Mutating a nanobody against a DUF3572 domain-containing protein

The starting design was a 125-residue nanobody (VHH) set against a mostly helical surface of a DUF3572 domain-containing protein from Alphaproteobacteria.

Target sequence: MNQELADITALQAVAYLLSDEKRISWLLGETGLSSDELRLSPDNPDILAGILDFLLAHEEILIDFCACNELDPNLLQQIRPFFPGAYQEFHTP

Starting design: EVQLQASGGGFVQPGGSLRLSCAASGYISKNTVIGWFRQAPGKEREFVSAITWAFDAITYYADSVKGRFTISRDNSKNTVYLQMNSLRAEDTATYYCAPLTNIPRAYDYDDYDYWGQGTQVTVSS

The two are predicted to dock like this:
């Protein structure tokens, strides 16, 4: 797994969410993101991270997303660290 | 099953421009993302750009082409375009278009059928 495959997979997640108005409404309502932020998400890794966290928190849509894109459901957990805020490294100030 | 055919390649001088076309035959679903990829001799295939097919087109570019290449689509013609400007020698490659679902993630499939035929872009020095 590398950054390019992670970016491509995140774009597929954006496309999946944008293809269905109910999925968009749920995402925006839970995350507080705006429609404009979704449209600009490829240029903002923090927004992509939030989109991935949304899918990872909701198993039913995660499974459907992966089925629609022929992806292993574990793939999203594997790509999440390529985006901001995955975890804090054990690093002392 | 959708099949995509890249075309529009050719010979161009450094700094020049070309427009590639990716014509689809068959149905394209709303959640489809269509990507451009390229492969130079002796190198691995690399991602170039992608565009979503749904009503709001969202575009994405590899850092190496950002600001020089523009991806677009015409849904009435089932076609995606790649406008390549400020071309450089390192852009010389065979360019392919494919839906992102065709890219293997879990296994090392380098099956030519997944990529279809490409179109050659040669930037002569």

Numbering runs sequentially along each chain, with no antibody scheme. All structures and binding changes here were computed, not measured.

The binder's CDR1 lay against target Leu11, Gln12 and Ser19, while CDR2 covered target Leu11, Ala15, Leu18, Arg39 and Pro42. CDR3 reached target Ile8, Gln12, Asn69, Leu71 and Leu75. Framework residues Phe47 and Tyr60 hydrogen-bonded to target Glu4 and Asp7, respectively. Each candidate was made from the best binder so far, the working design, and compared with it.

The first candidate combined p.Ile58Lys and p.Leu100Arg. Ile58 had rested on target Leu18, Arg39 and Pro42, and Leu100 on target Ile8 and Gln12. The prediction was a large setback. No reliable pose emerged, perhaps because both mutations put charges against largely nonpolar surface.

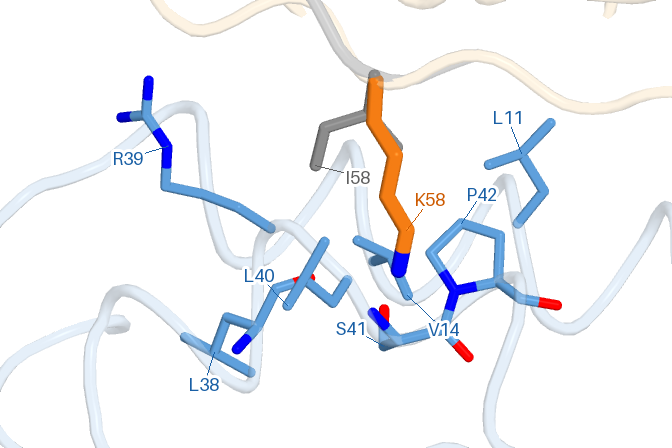
Position 58 in p.Ile58Lys, overlaid on the earlier pose near target Leu11, Arg39 and Pro42, with the old side chain gray, the new one orange and target residues blue. These views use one predicted model apiece and draw its polar contacts as dashes; some don't hold up in repeat predictions, and the text doesn't count them.

Next came p.Ile103Tyr and p.Arg105Tyr. Ile103 had grazed target Leu5, while Arg105 had hydrogen-bonded to target Gln12 and touched Leu71 and Leu75. With both in place, predicted binding stayed about level. Tyr103 settled on target Leu5 and Ile8, but Tyr105 found no lasting partner, so gain and loss may have cancelled. The starting design was kept.

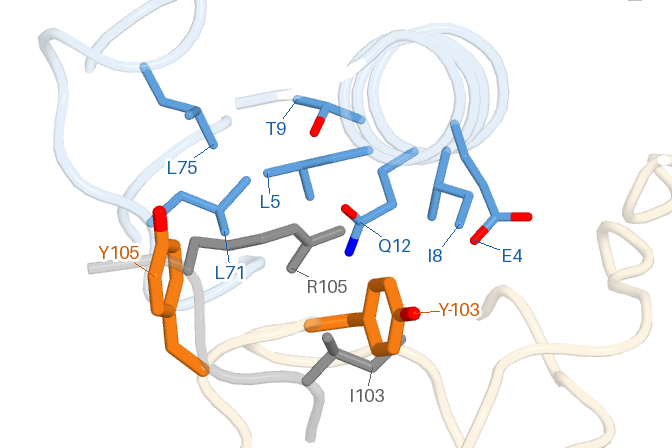
p.Arg105Tyr and p.Ile103Tyr with target Leu5, Ile8, Gln12 and Leu71.

The third candidate carried p.Asn31Met, p.Ala54Glu, p.Asp56Glu and p.Asn102Ala. Asn31 had brushed target Ala15, Tyr16, Ser19 and Cys68, Asp56 had formed a salt bridge with target Arg39, and the other two had no steady partner. It was predicted to underperform the working design. Met31 met target Tyr16 and Cys68, Glu56 kept the bridge, and binder Val33 lost target Gln12. These small shifts did not clearly explain the decline.

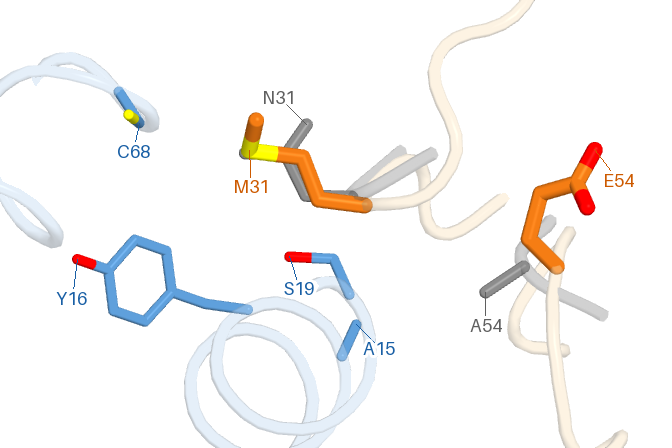
p.Asn31Met and p.Ala54Glu with target Ala15, Tyr16, Ser19 and Cys68.

In p.Thr52Met with p.Leu100Thr, the outgoing threonine had sat on target Leu11 and Ala15, and the leucine on target Ile8 and Gln12. Relative to the working design, this was a far poorer binder in the model. Its placement was uncertain. Methionine may have crowded the target helix, and threonine offered less nonpolar surface than leucine.

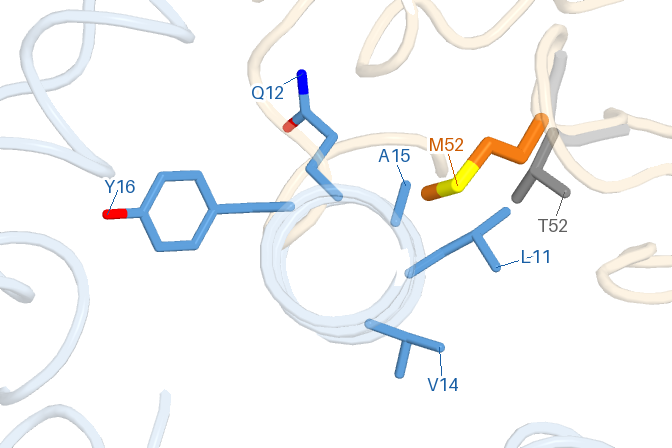
p.Thr52Met overlaid on the earlier pose, near target Leu11, Gln12 and Ala15.

Another candidate joined p.Lys30Ser, p.Thr52Tyr, p.Ile58Glu and p.Leu100Gln. Lys30 had touched target Ser19, and the others held their starting contacts around target Ala15, Leu18 and Ile8, respectively. Under these mutations, the interface was expected to become much weaker. Again no dependable pose appeared. Bulk at 52 and polarity at 58 and 100 were all plausible causes.

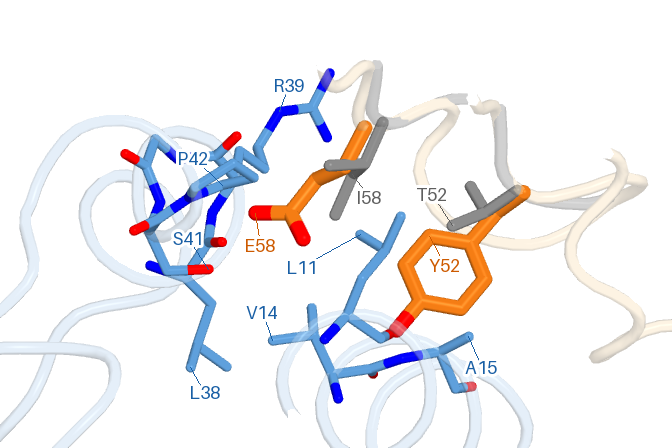
p.Ile58Glu and p.Thr52Tyr overlaid on the earlier pose, near target Leu11, Ala15 and Arg39.

The pair p.Ile58Phe and p.Pro104Ile replaced the isoleucine on target Leu18, Arg39 and Pro42 and a proline with no steady contact. In summary, the model predicted an improvement. Phe58 additionally reached target Val14 and Leu38, and Ile104 spread over target Leu5, Ile8, Thr9, Gln12 and Leu71. Binder Asn31 gained hydrogen bonds to target Gln12 and Asn69. Burying more nonpolar surface probably helped, though neither mutation was tested alone. This became the working design.

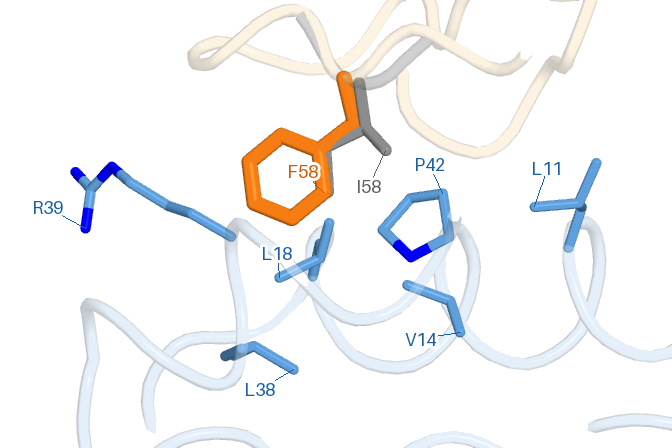
p.Ile58Phe among target Val14, Leu18, Leu38, Arg39 and Pro42.

Then came p.Val33Asn, p.Thr52Lys, p.Phe58Leu and p.Asp108Gly. Val33 had touched target Gln12, Thr52 target Ala15, and Phe58 the pocket around target Leu18; Asp108 had no regular partner. With these in place, computed binding fell sharply. The model could not place the binder reliably. As before, a longer side chain at 52 may have been hard to accommodate.

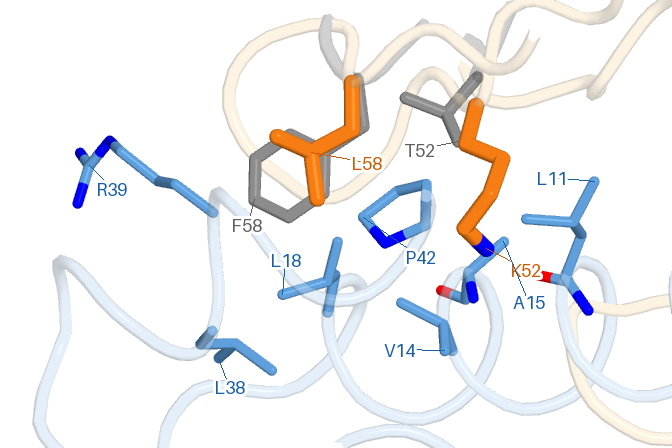
p.Phe58Leu and p.Thr52Lys overlaid on the earlier pose, near target Ala15, Leu18 and Arg39.

The mutations p.Leu100Glu and p.Ile104Arg changed the leucine on target Ile8 and Leu11 and the isoleucine spanning target Leu5 to Gln12 and Leu71. The pair was predicted to fall short of the working design. Arg104 hydrogen-bonded to target Thr9 and Gln12, and Glu100 touched Gln12, but neither covered Ile8, and binder Asn31 lost its hydrogen bonds. The new polar contacts apparently did not repay the lost hydrophobic cover.

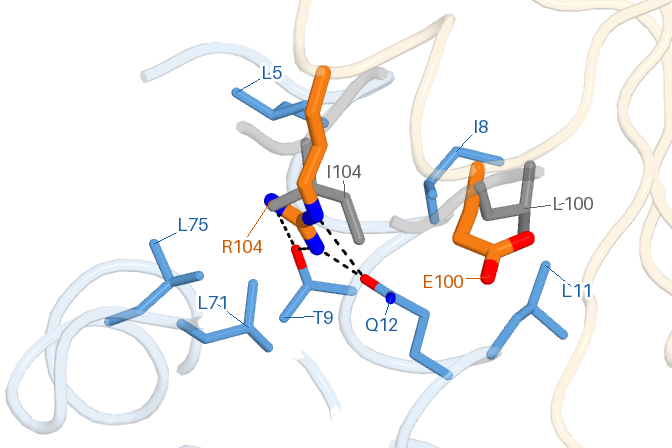
p.Ile104Arg and p.Leu100Glu with target Ile8, Thr9, Gln12 and Leu71.

The ninth candidate held p.Asp56Ile, p.Phe58Met, p.Leu100Phe and p.Tyr107Leu. The old residues had, in order, bridged to target Arg39, filled the Leu18 pocket, covered Ile8 and Leu11, and hydrogen-bonded to Asn2 while touching Leu5. The result was a much poorer predicted binder. Ile56 reached target Leu18, Ser35 and Arg39, but the salt bridge and Asn2 bond vanished, Met58 missed Arg39, and Phe100 missed Leu11. Binder Thr101 also lost target Gln12 and Asn69. The losses probably added up.

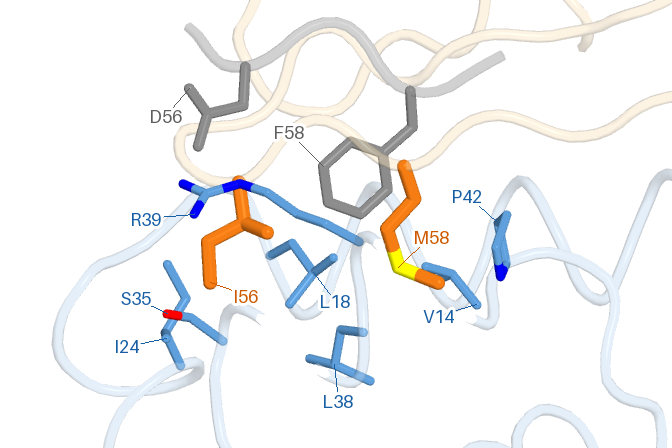
p.Phe58Met and p.Asp56Ile with target Leu18, Ser35, Leu38 and Arg39.

Among p.Phe55Val, p.Ala57Pro, p.Phe58Ile and p.Ala106Gly, only Phe58 had held steady contacts, with target Val14, Leu18, Leu38, Arg39 and Pro42. Under this set, the modelled interface became stronger. Ile58 gave up Val14 and Leu38, and the other new residues had no lasting partners. However, binder Asp56 gained a backbone hydrogen bond to target Arg39, and binder Arg105 a salt bridge to target Glu70. Stiffening by proline and freedom from glycine may have reshaped the loops. All four mutations were carried forward.

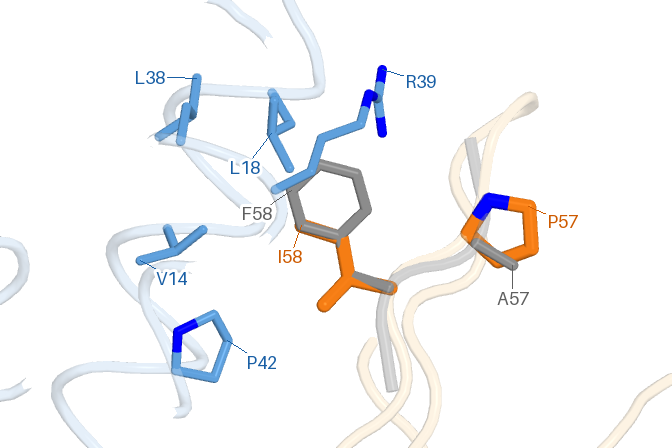
p.Phe58Ile and p.Ala57Pro with target Val14, Leu18, Arg39 and Pro42.

Next were p.Asn31Arg, p.Ile58Val, p.Thr101Gly and p.Ile103Val. Asn31 had hydrogen-bonded to target Gln12 and Asn69, which Thr101 also touched. Ile58 had lain on target Leu18, Arg39 and Pro42, and Ile103 had skimmed Leu5. The computed verdict was a setback. Arg31 traded the Asn69 bond for target Tyr16, Ser19 and Cys68, Val58 no longer reached Leu18, Gly101 made only glancing contact, and Val103 had no steady partner. Shortening 58 and 101 likely loosened the fit.

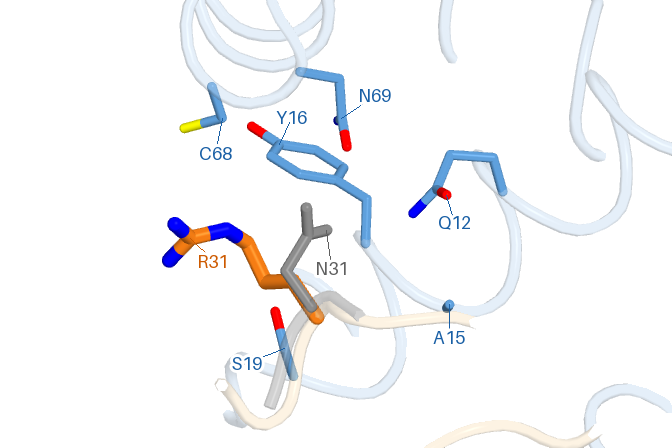
p.Asn31Arg with target Gln12, Tyr16, Ser19, Cys68 and Asn69.

The twelfth candidate brought p.Asn31Ala, p.Asp56Leu, p.Ile58Phe and p.Ile103Val. Asn31 had bonded to target Gln12 and Asn69, Asp56 to target Arg39, Ile58 had occupied the Leu18 pocket, and Ile103 had grazed Leu5. With these in place, predicted binding rose. Leu56 left Arg39 for target Leu18, Ile24 and Ser35, and both it and binder Val55 made backbone-to-backbone hydrogen bonds with Leu18. Phe58 added target Leu11, Val14 and Ala15. Ala31 kept the backbone bond to Gln12, and Val103 stayed marginal. A closer CDR2 fit seemed to outweigh losing the salt bridges to target Arg39 and Glu70. This became the working design.

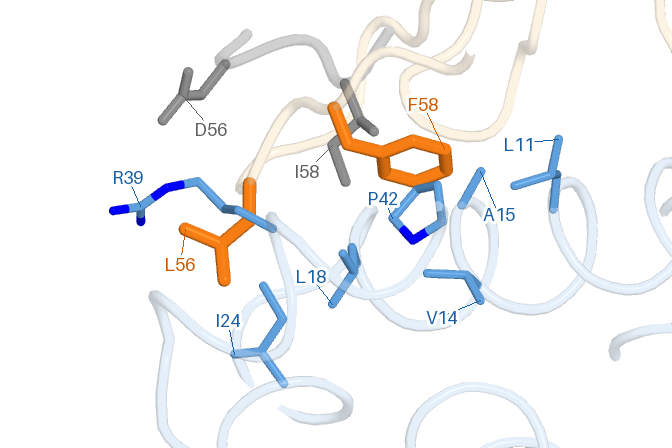
p.Ile58Phe and p.Asp56Leu with target Leu11, Ala15, Leu18, Ile24 and Arg39.

The set p.Lys30Leu, p.Leu56Met, p.Phe58Leu and p.Leu100Val altered the lysine on target Ser19, both CDR2 residues around target Leu18, and the leucine on target Ile8. It was predicted to trail the working design badly. Leu30 lost contact, Met56 touched only Arg39, and Leu58 lost Leu11, Val14 and Ala15, although Val100 kept Ile8. The backbone bonds to Leu18 disappeared, suggesting that CDR2 needed particular shapes as well as hydrophobicity.

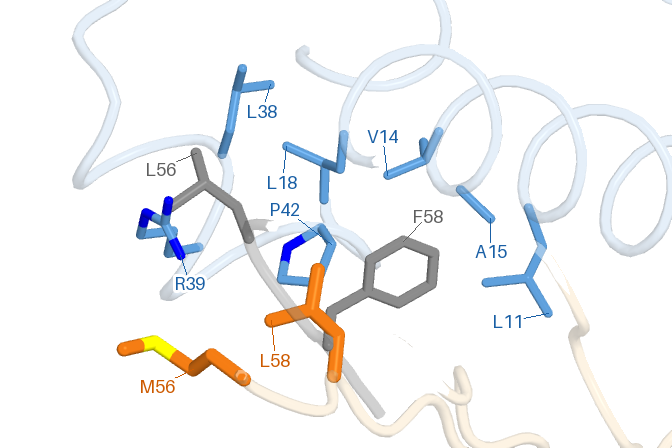
p.Phe58Leu and p.Leu56Met with target Leu11, Val14, Leu18 and Arg39.

Then followed p.Ala31Thr, p.Val33Tyr, p.Phe58Trp and p.Thr101Tyr. Ala31, Val33 and Thr101 had all met target Gln12, Thr101 also Asn69, and Phe58 had filled its pocket. The model rated this a far poorer binder. Thr31 added target Tyr16, Tyr33 took Leu11 and Ala15, Trp58 exchanged those two for Leu38, and Tyr101 had no stable contact. Binder Val55 lost its hold, so the added bulk may have displaced CDR2.

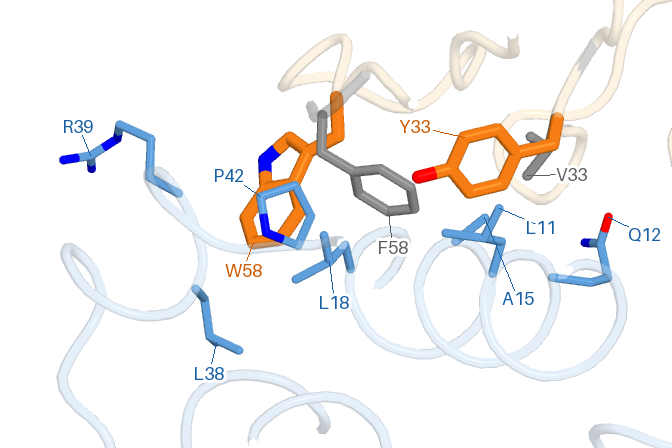
p.Phe58Trp and p.Val33Tyr with target Leu11, Ala15, Leu18 and Leu38.

Another candidate combined p.Ala31Phe, p.Val55Ala, p.Ile104Val and p.Tyr107Ala. Ala31 had bonded to target Gln12, and Val55 to target Leu18 while touching Ser19 and Ile24. Ile104 had covered target Ile8, Thr9, Gln12 and Leu71, and Tyr107 target Leu5. The expected interface was much weaker. Phe31 met Tyr16 and Cys68 but lost the Gln12 bond, Val104 lost Ile8 and Thr9, and both new alanines lacked steady contacts. Trimming probably removed useful packing on both sides of the site.

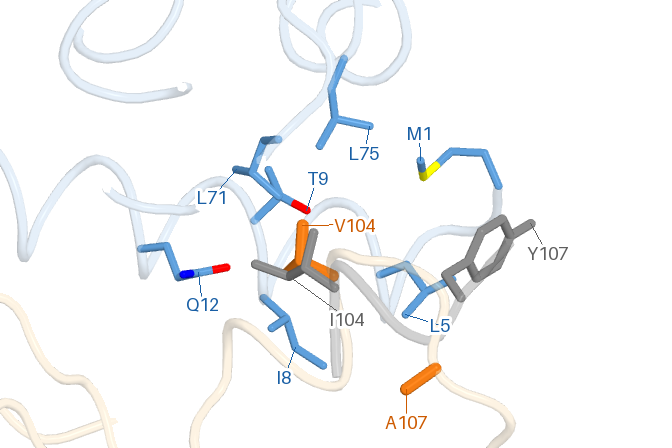
p.Ile104Val and p.Tyr107Ala with target Leu5, Ile8, Thr9 and Leu71.

In p.Ala54Tyr, p.Leu56Ile, p.Phe58Leu and p.Leu100Val, the first three old residues had all touched target Leu18, and the fourth target Ile8. The prediction was a major setback. Val100 retained Ile8, but Tyr54 found no partner, Ile56 touched only Arg39, and Leu58 only Arg39 and Pro42. Losing the grip on Leu18, backbone bonds included, was the likely cause.

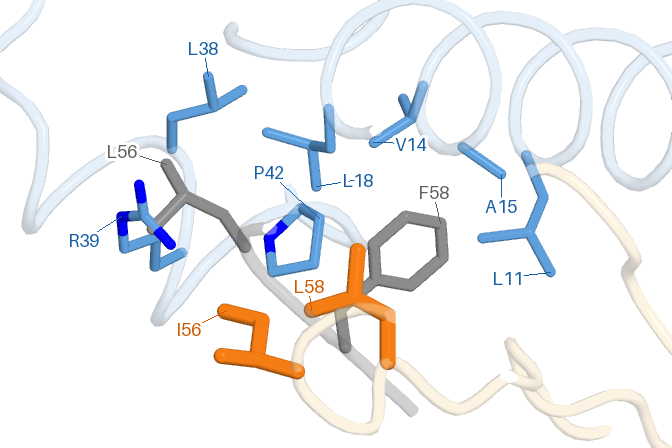
p.Phe58Leu and p.Leu56Ile with target Ala15, Leu18, Arg39 and Pro42.

The seventeenth candidate carried p.Ala31Tyr, p.Ala54Tyr, p.Val55Tyr and p.Leu56Ile. Ala31 had bonded to target Gln12, and the other three had gathered around target Leu18. With these in place, modelled binding dropped steeply. Tyr31 kept its bond and added target Tyr16, Ser19 and Cys68. However, Tyr54 had no steady contact, Tyr55 touched only Ser19, and Ile56 only Arg39. The larger rings and altered branching may have kept the CDR2 backbone away from Leu18.

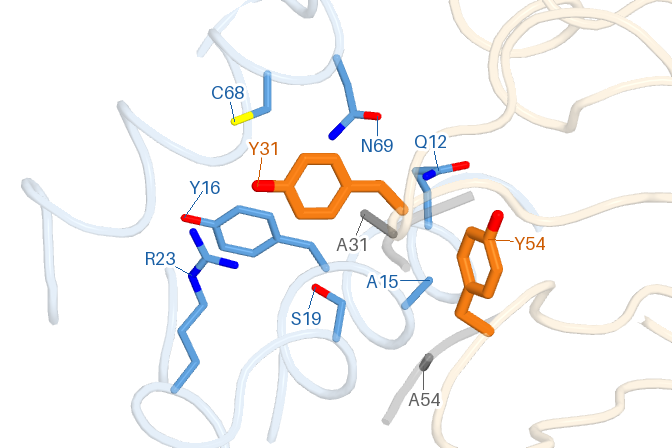
p.Ala31Tyr and p.Ala54Tyr with target Gln12, Tyr16, Ser19 and Cys68.

The twelfth candidate was the best overall, with a confidently modelled interface and predicted binding far better than the start. It carried p.Asn31Ala, p.Phe55Val, p.Asp56Leu, p.Ala57Pro, p.Ile58Phe, p.Ile103Val, p.Pro104Ile and p.Ala106Gly.

Final design: EVQLQASGGGFVQPGGSLRLSCAASGYISKATVIGWFRQAPGKEREFVSAITWAVLPFTYYADSVKGRFTISRDNSKNTVYLQMNSLRAEDTATYYCAPLTNVIRGYDYDDYDYWGQGTQVTVSS

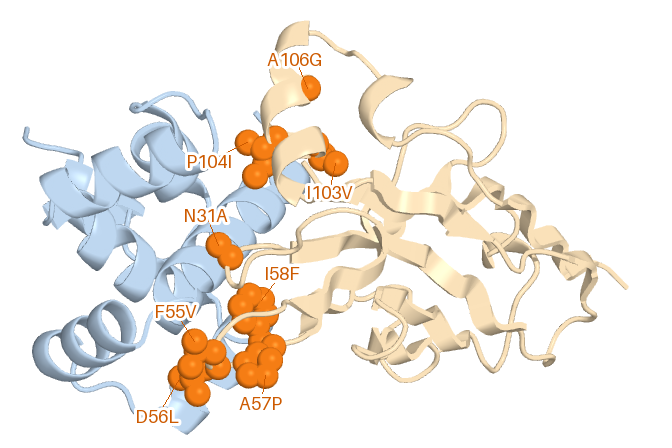
The final complex, with the target pale blue, the binder pale orange and side chains differing from the start as orange spheres.

Because mutations always came in groups, preferences at single positions remain inferences. The predictions favor a hydrophobic CDR2 fitted around target Leu18. That means compact Ala54 and Val55, Leu56 against target Ile24, and backbone hydrogen bonds from 55 and 56 to Leu18. At 58 they favor phenylalanine between target Leu11, Val14, Ala15, Arg39 and Pro42, though isoleucine also served in an earlier setting.

They also favor aliphatic Leu100 and Ile104 over target Ile8, Tyr107 on target Leu5, and small residues at 31, 33 and 101 beside target Gln12. The framework contributes Phe37 and Phe47 on target Ile8, Tyr60 on target Leu11 and Pro42, and a salt bridge from Lys66 to target Asp43.

The predictions disfavor charges at 58, 100 and 104, long or bulky residues at 52, and tyrosine at 54. Every candidate that replaced Leu100 or reached from 31 onto target Tyr16 fared worse. Even conservative swaps at 56 and 58 accompanied large predicted losses once CDR2 was seated on Leu18, so this target appears to reward exact shape over added bulk.